Learning what a cupin surface asks of a nanobody, one mutant at a time

The target is a Cupin 2 conserved barrel domain-containing protein from Gammaproteobacteria; cupin domains fold into a small barrel of beta strands. The binder is a nanobody of 117 residues.

Target sequence: MTIEELEADWSRRGFSFGIGIIKANDGIKEAVHDDVNELVLMESGEYEFTLGGKTFLQEGNVEVLIPVGTTHSIKNLGAKDSKIYYGYKPK

Starting nanobody: QVQLVESGGGLVQPGGSLRLSCAASRSLSSFKHVGWYRQAPGKERESVASHYRGLSPLYADSVKGRFTISRDNAKNTVYLQMNSLKPEDTAVYYCTTIDREDYRNSWGQGTQVTVSS

Here is the predicted structure of the unmutated complex.
Amino acid sequence: MTIEELEADWSRRGFSFGIGIIKANDGIKEAVHDDVNELVLMESGEYEFTLGGKTFLQEGNVEVLIPVGTTHSIKNLGAKDSKIYYGYKPK
Amino acid sequence: QVQLVESGGGLVQPGGSLRLSCAASRSLSSFKHVGWYRQAPGKERESVASHYRGLSPLYADSVKGRFTISRDNAKNTVYLQMNSLKPEDTAVYYCTTIDREDYRNSWGQGTQVTVSS
Repeated sequence: MTIEELEADWSRRGFSFGIGIIKANDGIKEAVHDDVNELVLMESGEYEFTLGGKTFLQEGNVEVLIPVGTTHSIKNLGAKDSKIYYGYKPK
Repeated sequence: QVQLVESGGGLVQPGGSLRLSCAASRSLSSFKHVGWYRQAPGKERESVASHYRGLSPLYADSVKGRFTISRDNAKNTVYLQMNSLKPEDTAVYYCTTIDREDYRNSWGQGTQVTVSS
């Protein structure tokens, strides 16, 4: 799926669209948002994902929904920086 | 590391106004989210106002029409204009940001707002 197709898909579902980077062997420390749902999609690779207190391995190119009020973190387990796509939708 | 410093809190009578400021140590364009939370004693922290990149500002139902989030890019400062204050608005108010590139969530130390007759 191209970036344009991903953005169009998320827009049709009511989500905004942005692009970020998760540095190699680093990650997003604990975050939470109480007023939006969030979609994230990381580039191909392997990630350690914490969602609502559960930690698991997450492969890239898989969309993950972070429900409103859910504490989360994401760590890039790879040797290269990766792109992360993120979208927000009001609850 | 981004530094966030809140100011502008204080004691005010019901019906009064305050403007909170949150000075950030880097450009506001660095953030995909800027926002204000509050926490009253014995209560859970709640979102009050927030601005996510690509969305209009969002407000808690309890403050709609009374509070306005805004920003001054030249000063790297986010504001919360609070009008028609009520005793139930008494809380510590925190500024928060989420970094545009590394997704890091940052919080200020908070500023106390007390609304009392």

The site on the target combines strand residues (I19, G20, I21, I28, V36, E38, Y86, Y88, K89, P90) with loop residues (S16, K23, A31, H33, D34, D35). It therefore offers greasy patches, two tyrosine rings, a few acids and two lysines. Structures and binding outcomes here are all computed, not measured, and any of them may be mistaken.

The starting nanobody is the first lead, though the model cannot place it on the target with confidence. Each mutant changes the current lead, which is replaced only when a mutant is predicted to bind better.

Are the mutations Y to I at position 52 (CDR2) and I to V at position 98 (CDR3) harmful or helpful? In the starting nanobody, neither residue has a reliable contact to describe.

Result: Harmful, apparently; predicted binding is worse, and the lead stays. The mutant has no trustworthy placement either, so contacts cannot explain the drop. Isoleucine does lack tyrosine's ring and hydroxyl, but that is only a possible factor.

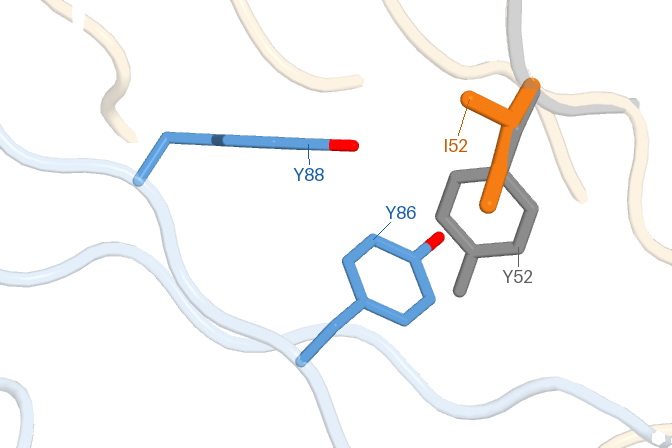
Close-up of Y52I, with the old binder laid onto the new pose, near target residues Y86 and Y88; the old side chain is gray, the new one orange and the target's residues blue. Throughout, dashed lines are the polar contacts of just the one model drawn; the description keeps to bonds found in a majority of the models.

If we make the mutations Y to R at position 52 and Y to N at position 103 (CDR3), do we lose affinity? Again, the lead gives no dependable contacts for either tyrosine.

Result: Yes, predicted affinity falls, and the lead is unchanged. The new residues cannot be placed reliably. Both mutations remove an aromatic ring, which may matter, but the contacts cannot confirm it.

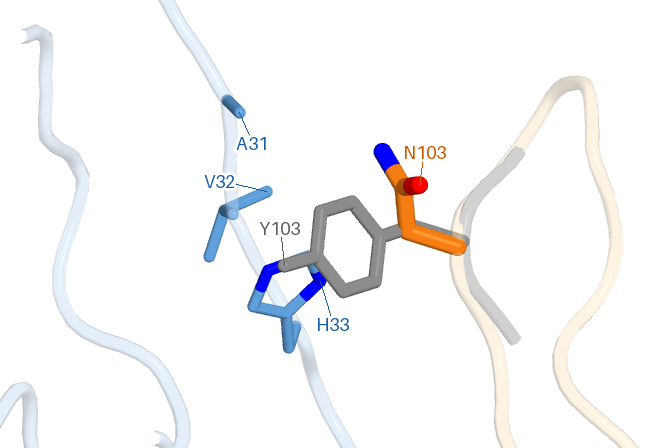
Close-up of Y103N, with the old binder laid onto the new pose, near target residues A31, V32 and H33.

Is binding to the target preserved, improved, or reduced following the mutations K to R at position 32 (CDR1) and E to L at position 101 (CDR3)? The lead's lysine and glutamate have no confidently modelled partners.

Result: Improved, and by a wide margin in the prediction; this mutant becomes the lead. The model now finds a confident pose. The binder's R32 lies against target Y86 and Y88, while L101 rests on target G20 and pairs backbone to backbone with I21. Arginine's flat, charged group suits tyrosine rings, and leucine suits a greasy strand, so both mutations may contribute; their shares are not separated.

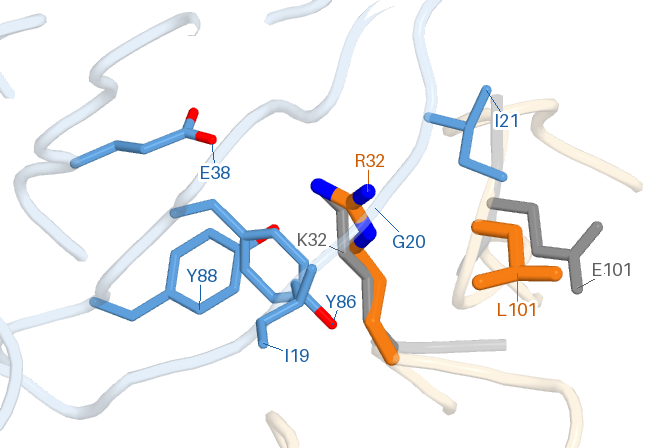
Close-up of K32R and E101L with target residues I19, G20, I21, E38, Y86 and Y88.

When you have a moment, I would like to know how the mutant with L to E at position 58 (CDR2) and L to M at position 101 compares with the current lead in its affinity for the target. The lead's L58 sits against target D35 and P90; its L101 makes the contacts with G20 and I21 just described.

Result: It is predicted to fall far short, so the lead stays. The model loses its confident pose, and no new contacts can be trusted. A likely reason is that glutamate brings a negative charge close to the target's own acid, D35, though the methionine may also play a part.

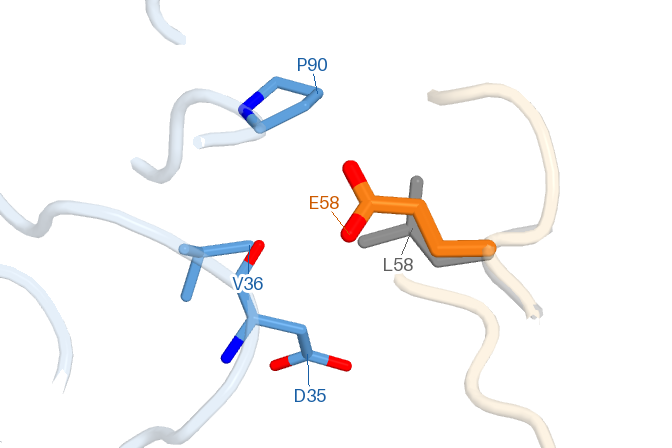
Close-up of L58E, laid onto the earlier design's pose, with target residues D35, V36 and P90.

Statement: the mutations L to Y at position 55 (CDR2) and I to R at position 98 would impair recognition of the target. True? The lead's L55 nestles against target S16, Y88 and P90, while I98 only grazes target H33.

Result: True, predicted recognition is greatly impaired, and the lead is kept. Neither new side chain has a reliable position. Tyrosine is bulkier than leucine and may not fit the same space, but the arginine changed alongside it, so the cause remains open.

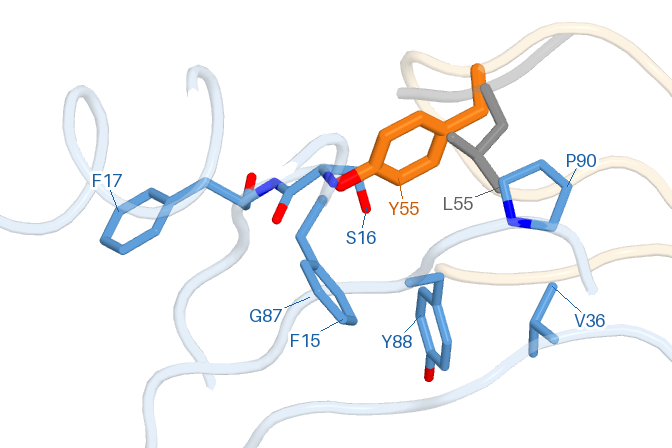
Close-up of L55Y, laid onto the earlier design's pose, with target residues F15, S16, F17, V36, G87, Y88 and P90.

We are trying to decide which designs to keep, so may I ask whether the mutant with L to F at position 101 and Y to K at position 103 should bind the target worse than the current lead? L101 holds G20 and the backbone of I21 on the target; Y103 lies on target I28 and A31.

Result: No, about the same is predicted, and the lead stays in place. The pose shifts. F101 spreads over target G20, I21, I84 and Y86, whereas K103 makes only slight contact with G27 and K29. The larger greasy surface of phenylalanine may offset what is lost at 103.

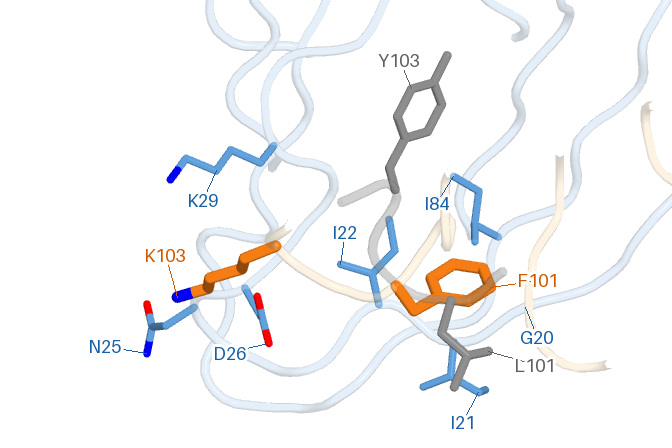
Close-up of L101F and Y103K, with the old binder laid onto the new pose, near target residues G20, I21, I22, N25, D26, K29 and I84.

Would the mutations R to P at position 53 (CDR2) and Y to H at position 103 do harm or good? In the lead, R53 skims target S16 and Y86, and Y103 covers target I28 and A31.

Result: Good, apparently; predicted binding is better, and this mutant takes over as lead. P53 still grazes S16, and H103 still rests on I28, but the contacts with Y86 and A31 go. The contact list gets shorter, not longer, so it does not explain the gain.

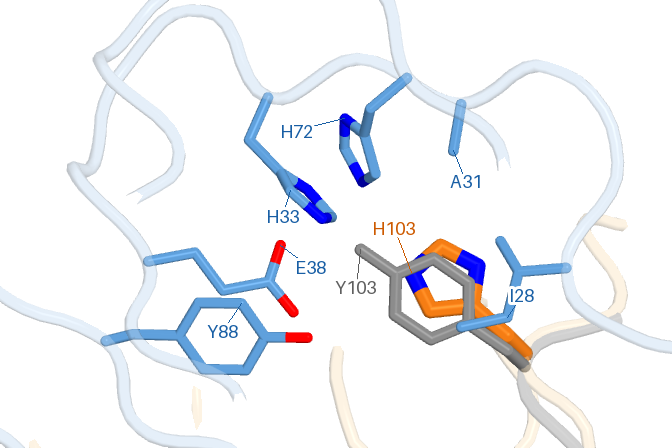
Close-up of Y103H with target residues I28, A31, H33, E38, H72 and Y88.

If we make the mutations R to M at position 100 (CDR3) and H to F at position 103, do we lose affinity? The lead's R100 brushes target I19, G20 and Y86; H103 sits on I28.

Result: Yes, predicted affinity falls sharply, and the lead holds. Yet M100 brushes the same residues, F103 reaches I22, I28, I84 and Y86, and the binder's R32 gains a salt bridge with target E38. These contacts do not account for the loss; a fuller list is not always a better prediction.

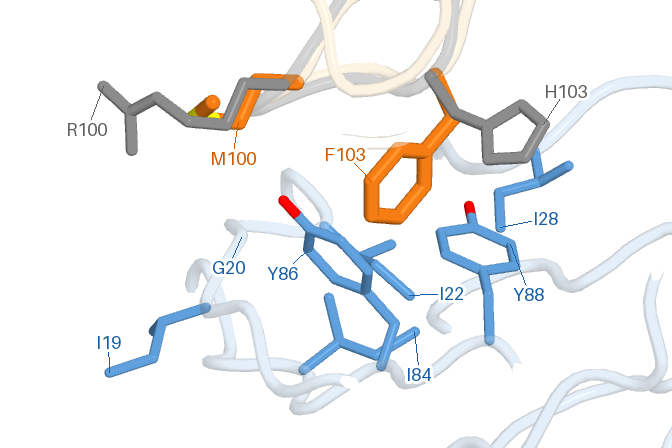
Close-up of R100M and H103F with target residues I19, G20, I22, I28, I84, Y86 and Y88.

Is binding to the target preserved, improved, or reduced following the mutations R to F at position 32 and L to I at position 58? R32 lies on target Y86 and Y88 and hydrogen-bonds to Y88; L58 rests on D35 and P90.

Result: Reduced, strongly so in the prediction, and the lead survives. The confident pose disappears. Phenylalanine can still stack on tyrosines but has neither arginine's charge nor its hydrogen bonding, which may be part of the reason; the change at 58 may add to it.

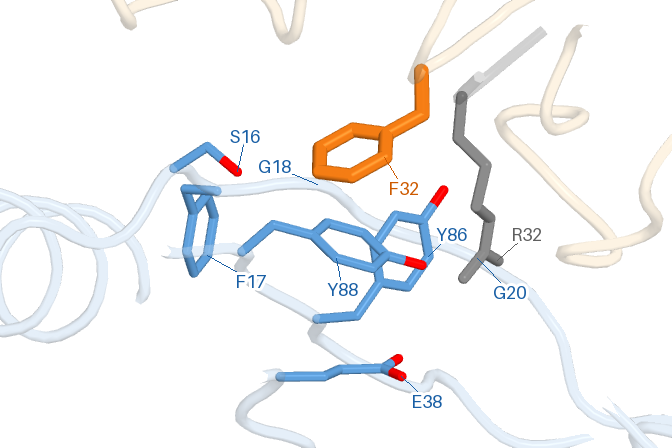
Close-up of R32F with target residues S16, F17, G18, G20, E38, Y86 and Y88.

I would also like to know how the mutant with I to Q at position 98 and L to V at position 101 compares with the current lead in its affinity for the target. I98 lightly touches target H33, and L101 shares a backbone hydrogen bond with I21.

Result: It is predicted to be far weaker, and the lead stays. The pose shifts: Q98 grazes Y88, and V101 grazes I21 and K23 without the backbone bond. Elsewhere, the binder's R32 pairs with target E38, and the binder's H33 and Y52 both meet target H33. Losing the ordered pairing with I21 may cost more than these gains return.

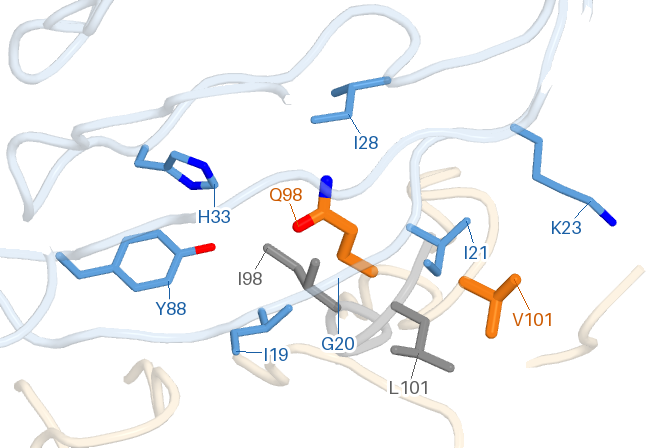
Close-up of I98Q and L101V with target residues I19, G20, I21, K23, I28, H33 and Y88.

Statement: the mutations H to R at position 33 (CDR1) and D to Y at position 102 (CDR3) would impair recognition of the target. True? The binder's H33 has no steady partner in the lead, and D102 merely grazes target I21.

Result: Not true; recognition is predicted to improve, and this mutant becomes the lead. R33 forms a salt bridge with target D35, and Y102 covers I21 and K23. The binder's Y37 also bonds to D34 and its H103 meets target H33, while Y52 gives up a hydrogen bond to that histidine. Opposite charges at 33 and a broad ring at 102 both look favorable, but they arrive together.

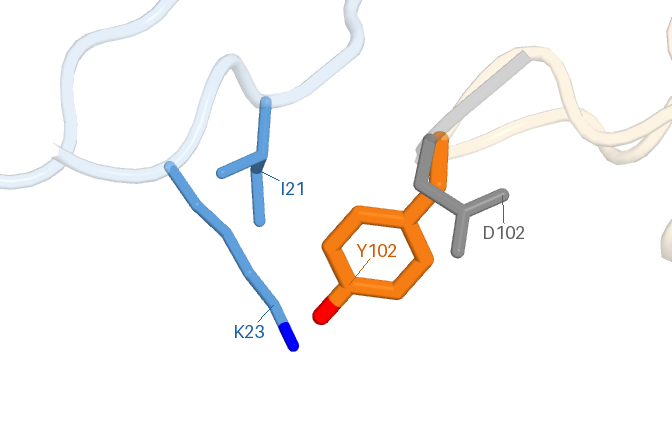
Close-up of D102Y with target residues I21 and K23.

Should the mutant with P to E at position 53 and R to A at position 100 bind the target worse than the current lead? P53 just touches target S16, and the backbone of R100 hydrogen-bonds to Y86.

Result: Yes, much worse in the prediction, so the lead remains. E53 does gain a hydrogen bond to Y86, but A100 only grazes G20 and Y86. L101 now presses on I21, while Y102 leaves it. The lost backbone bond at 100 may matter, though the contacts explain the size of the drop only in part.

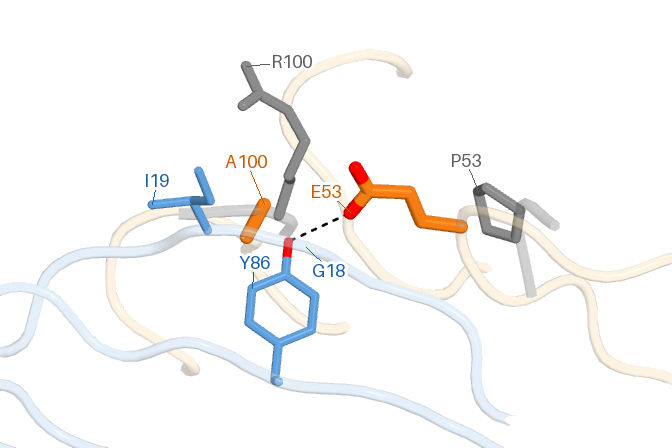
Close-up of P53E and R100A with target residues G18, I19 and Y86.

Are the mutations Y to F at position 52 and H to V at position 103 harmful or helpful? Y52 hydrogen-bonds to target D35 and lies against D35, V36 and Y88. The binder's H103 sits on I28 and H33 and hydrogen-bonds to that H33.

Result: Harmful, apparently, and severely so by prediction; the lead stands. No confident pose remains. Phenylalanine lacks tyrosine's hydroxyl and valine has no polar group in its side chain, so lost hydrogen bonding is a plausible reason at both positions.

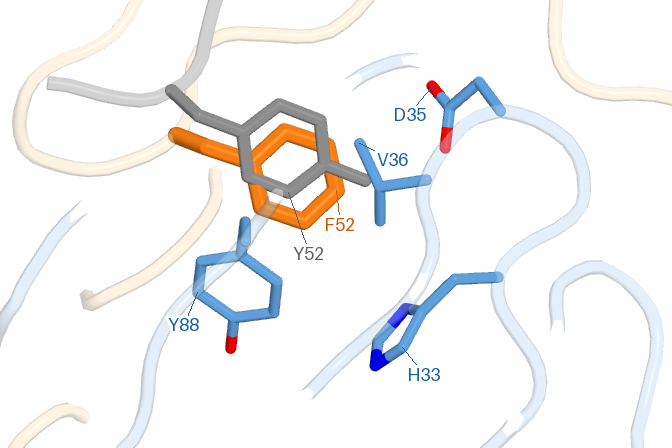
Close-up of Y52F with target residues H33, D35, V36 and Y88.

If we make the mutations L to R at position 55 and R to P at position 100, is affinity lost? L55 fills the space beside target S16, Y88 and P90, and R100 offers its backbone bond to Y86.

Result: Yes, a large loss is predicted, and the lead is retained. The model can no longer settle on a pose. Swapping a greasy side chain for a charged one probably suits this contact poorly, but proline also alters the backbone at 100, so the two effects cannot be told apart.

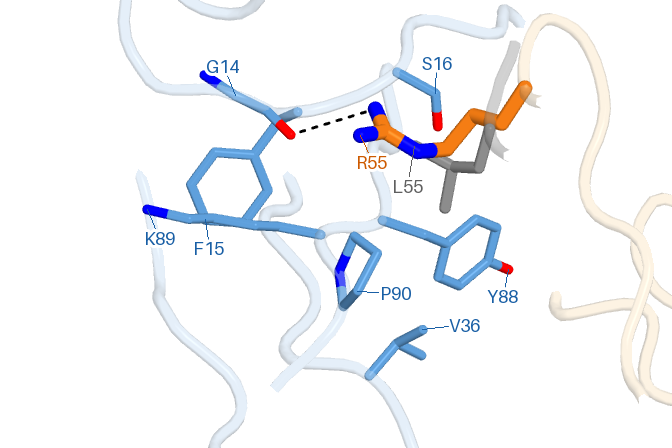
Close-up of L55R with target residues G14, F15, S16, V36, Y88, K89 and P90.

Is binding preserved, improved, or reduced following the mutations L to I at position 55 and R to G at position 104 (CDR3)? L55 has the same three partners as before, while R104 lies close to target K23, a residue of like charge.

Result: Reduced, by a large predicted margin, and the lead stays. I55 keeps only P90, and G104 grazes K29. The pose shifts: R32 gains a salt bridge with E38 but leaves Y88, L101 loses its backbone bond with I21, and Y102 leaves I21. Isoleucine is as greasy as leucine, so side-chain shape may matter at 55. Removing the like charge at 104 does not rescue the pair.

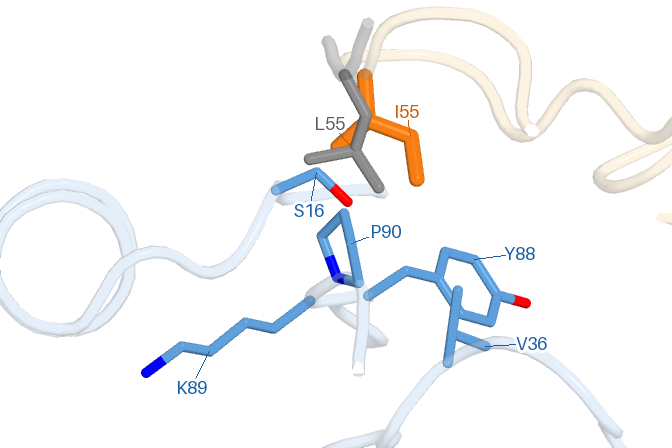
Close-up of L55I with target residues S16, V36, Y88, K89 and P90.

How does the mutant with R to K at position 32 and Y to G at position 102 compare with the current lead in its affinity for the target? R32 packs against Y86 and Y88 and bonds to Y88; Y102 covers I21 and K23.

Result: It falls far short in the prediction, and the lead is unchanged. Neither residue keeps a dependable contact. Lysine retains the charge but not arginine's flat group, and glycine has no side chain to cover I21, so either change could contribute.

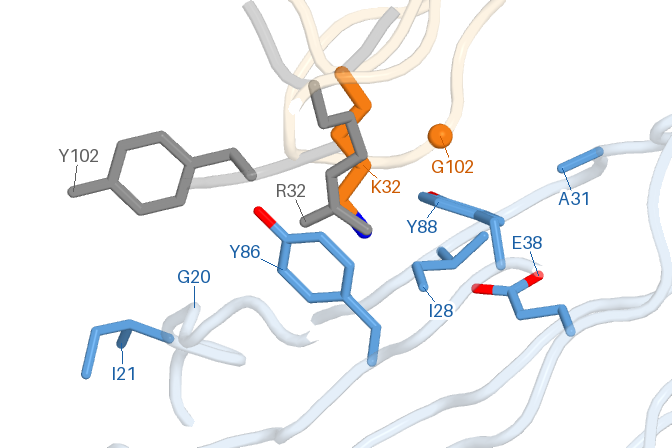
Close-up of R32K and Y102G with target residues G20, I21, I28, A31, E38, Y86 and Y88.

Statement: the mutations L to M at position 55 and H to Y at position 103 would impair recognition of the target. True? L55 touches S16, Y88 and P90; the binder's H103 packs on I28 and H33 and hydrogen-bonds to H33.

Result: True, recognition is predicted to be heavily impaired, and the lead stays. The pose shifts. M55 keeps only P90, while Y103 gains backbone bonds with I21 and I28, a hydrogen bond to E38, and packing on I28, I74, I84 and Y86. N105 also meets I28, and Y52 bonds to target H33. Against this, R32 loses its bond to Y88, Y37 its bond to D34, and Y52 its packing on D35. Those losses may outweigh the gains, but the contacts do not settle it.

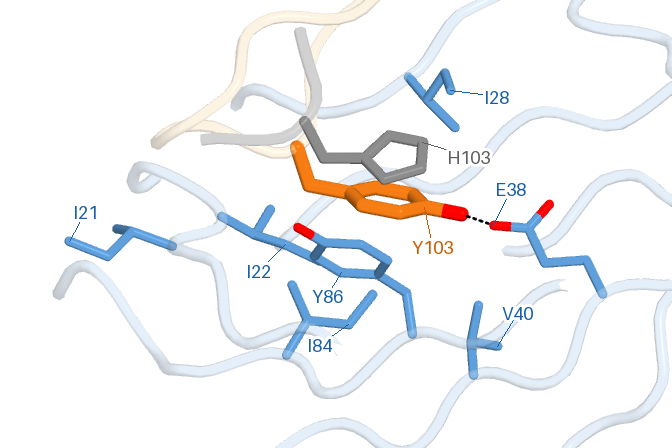
Close-up of H103Y, with the old binder laid onto the new pose, near target residues I21, I22, I28, E38, V40, I84 and Y86.

The best design overall is therefore the lead set by H33R and D102Y, which also carries K32R, E101L, R53P and Y103H. It is predicted to bind far better than the starting nanobody, with a confident modelled interface.

Final nanobody: QVQLVESGGGLVQPGGSLRLSCAASRSLSSFRRVGWYRQAPGKERESVASHYPGLSPLYADSVKGRFTISRDNAKNTVYLQMNSLKPEDTAVYYCTTIDRLYHRNSWGQGTQVTVSS

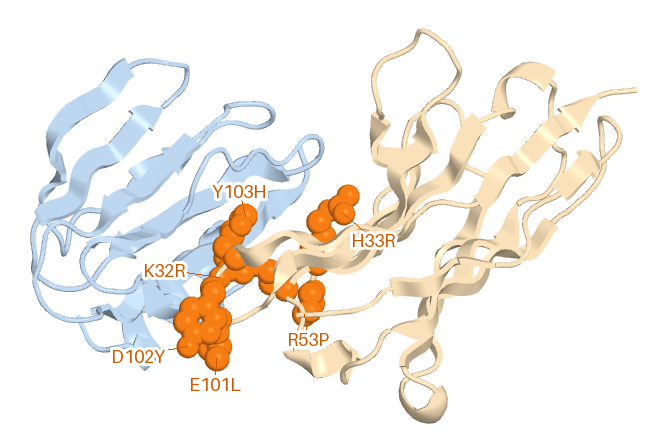
The whole final complex, with the target pale blue, the binder pale orange, and the side chains that differ from the start shown as orange spheres.

What does this target want from a binder? The predictions favor arginine at 32, against the tyrosines Y86 and Y88; phenylalanine and lysine there both appear in much weaker pairs. They favor arginine at 33, facing the acid D35, and tyrosine at 52, which combines a ring with a hydrogen bond to D35.

Leucine is favored at 55 and 58, beside P90. At 55, tyrosine, arginine, isoleucine and methionine all accompany large losses, so greasiness alone seems insufficient. At 58, a negative charge near D35 is best avoided, and isoleucine fares no better. Position 101 wants a greasy residue beside G20 and I21: leucine serves well, and phenylalanine is tolerated in one pair.

At 102, tyrosine covers I21 and K23. At 103, histidine is favored, and more contacts from a larger ring do not guarantee a better prediction. Arginine at 100 is worth keeping, since methionine, alanine and proline all appear in much weaker mutants, although its backbone makes the modelled bond. Because every mutant here changes two positions, these preferences are leads to test singly, not settled rules.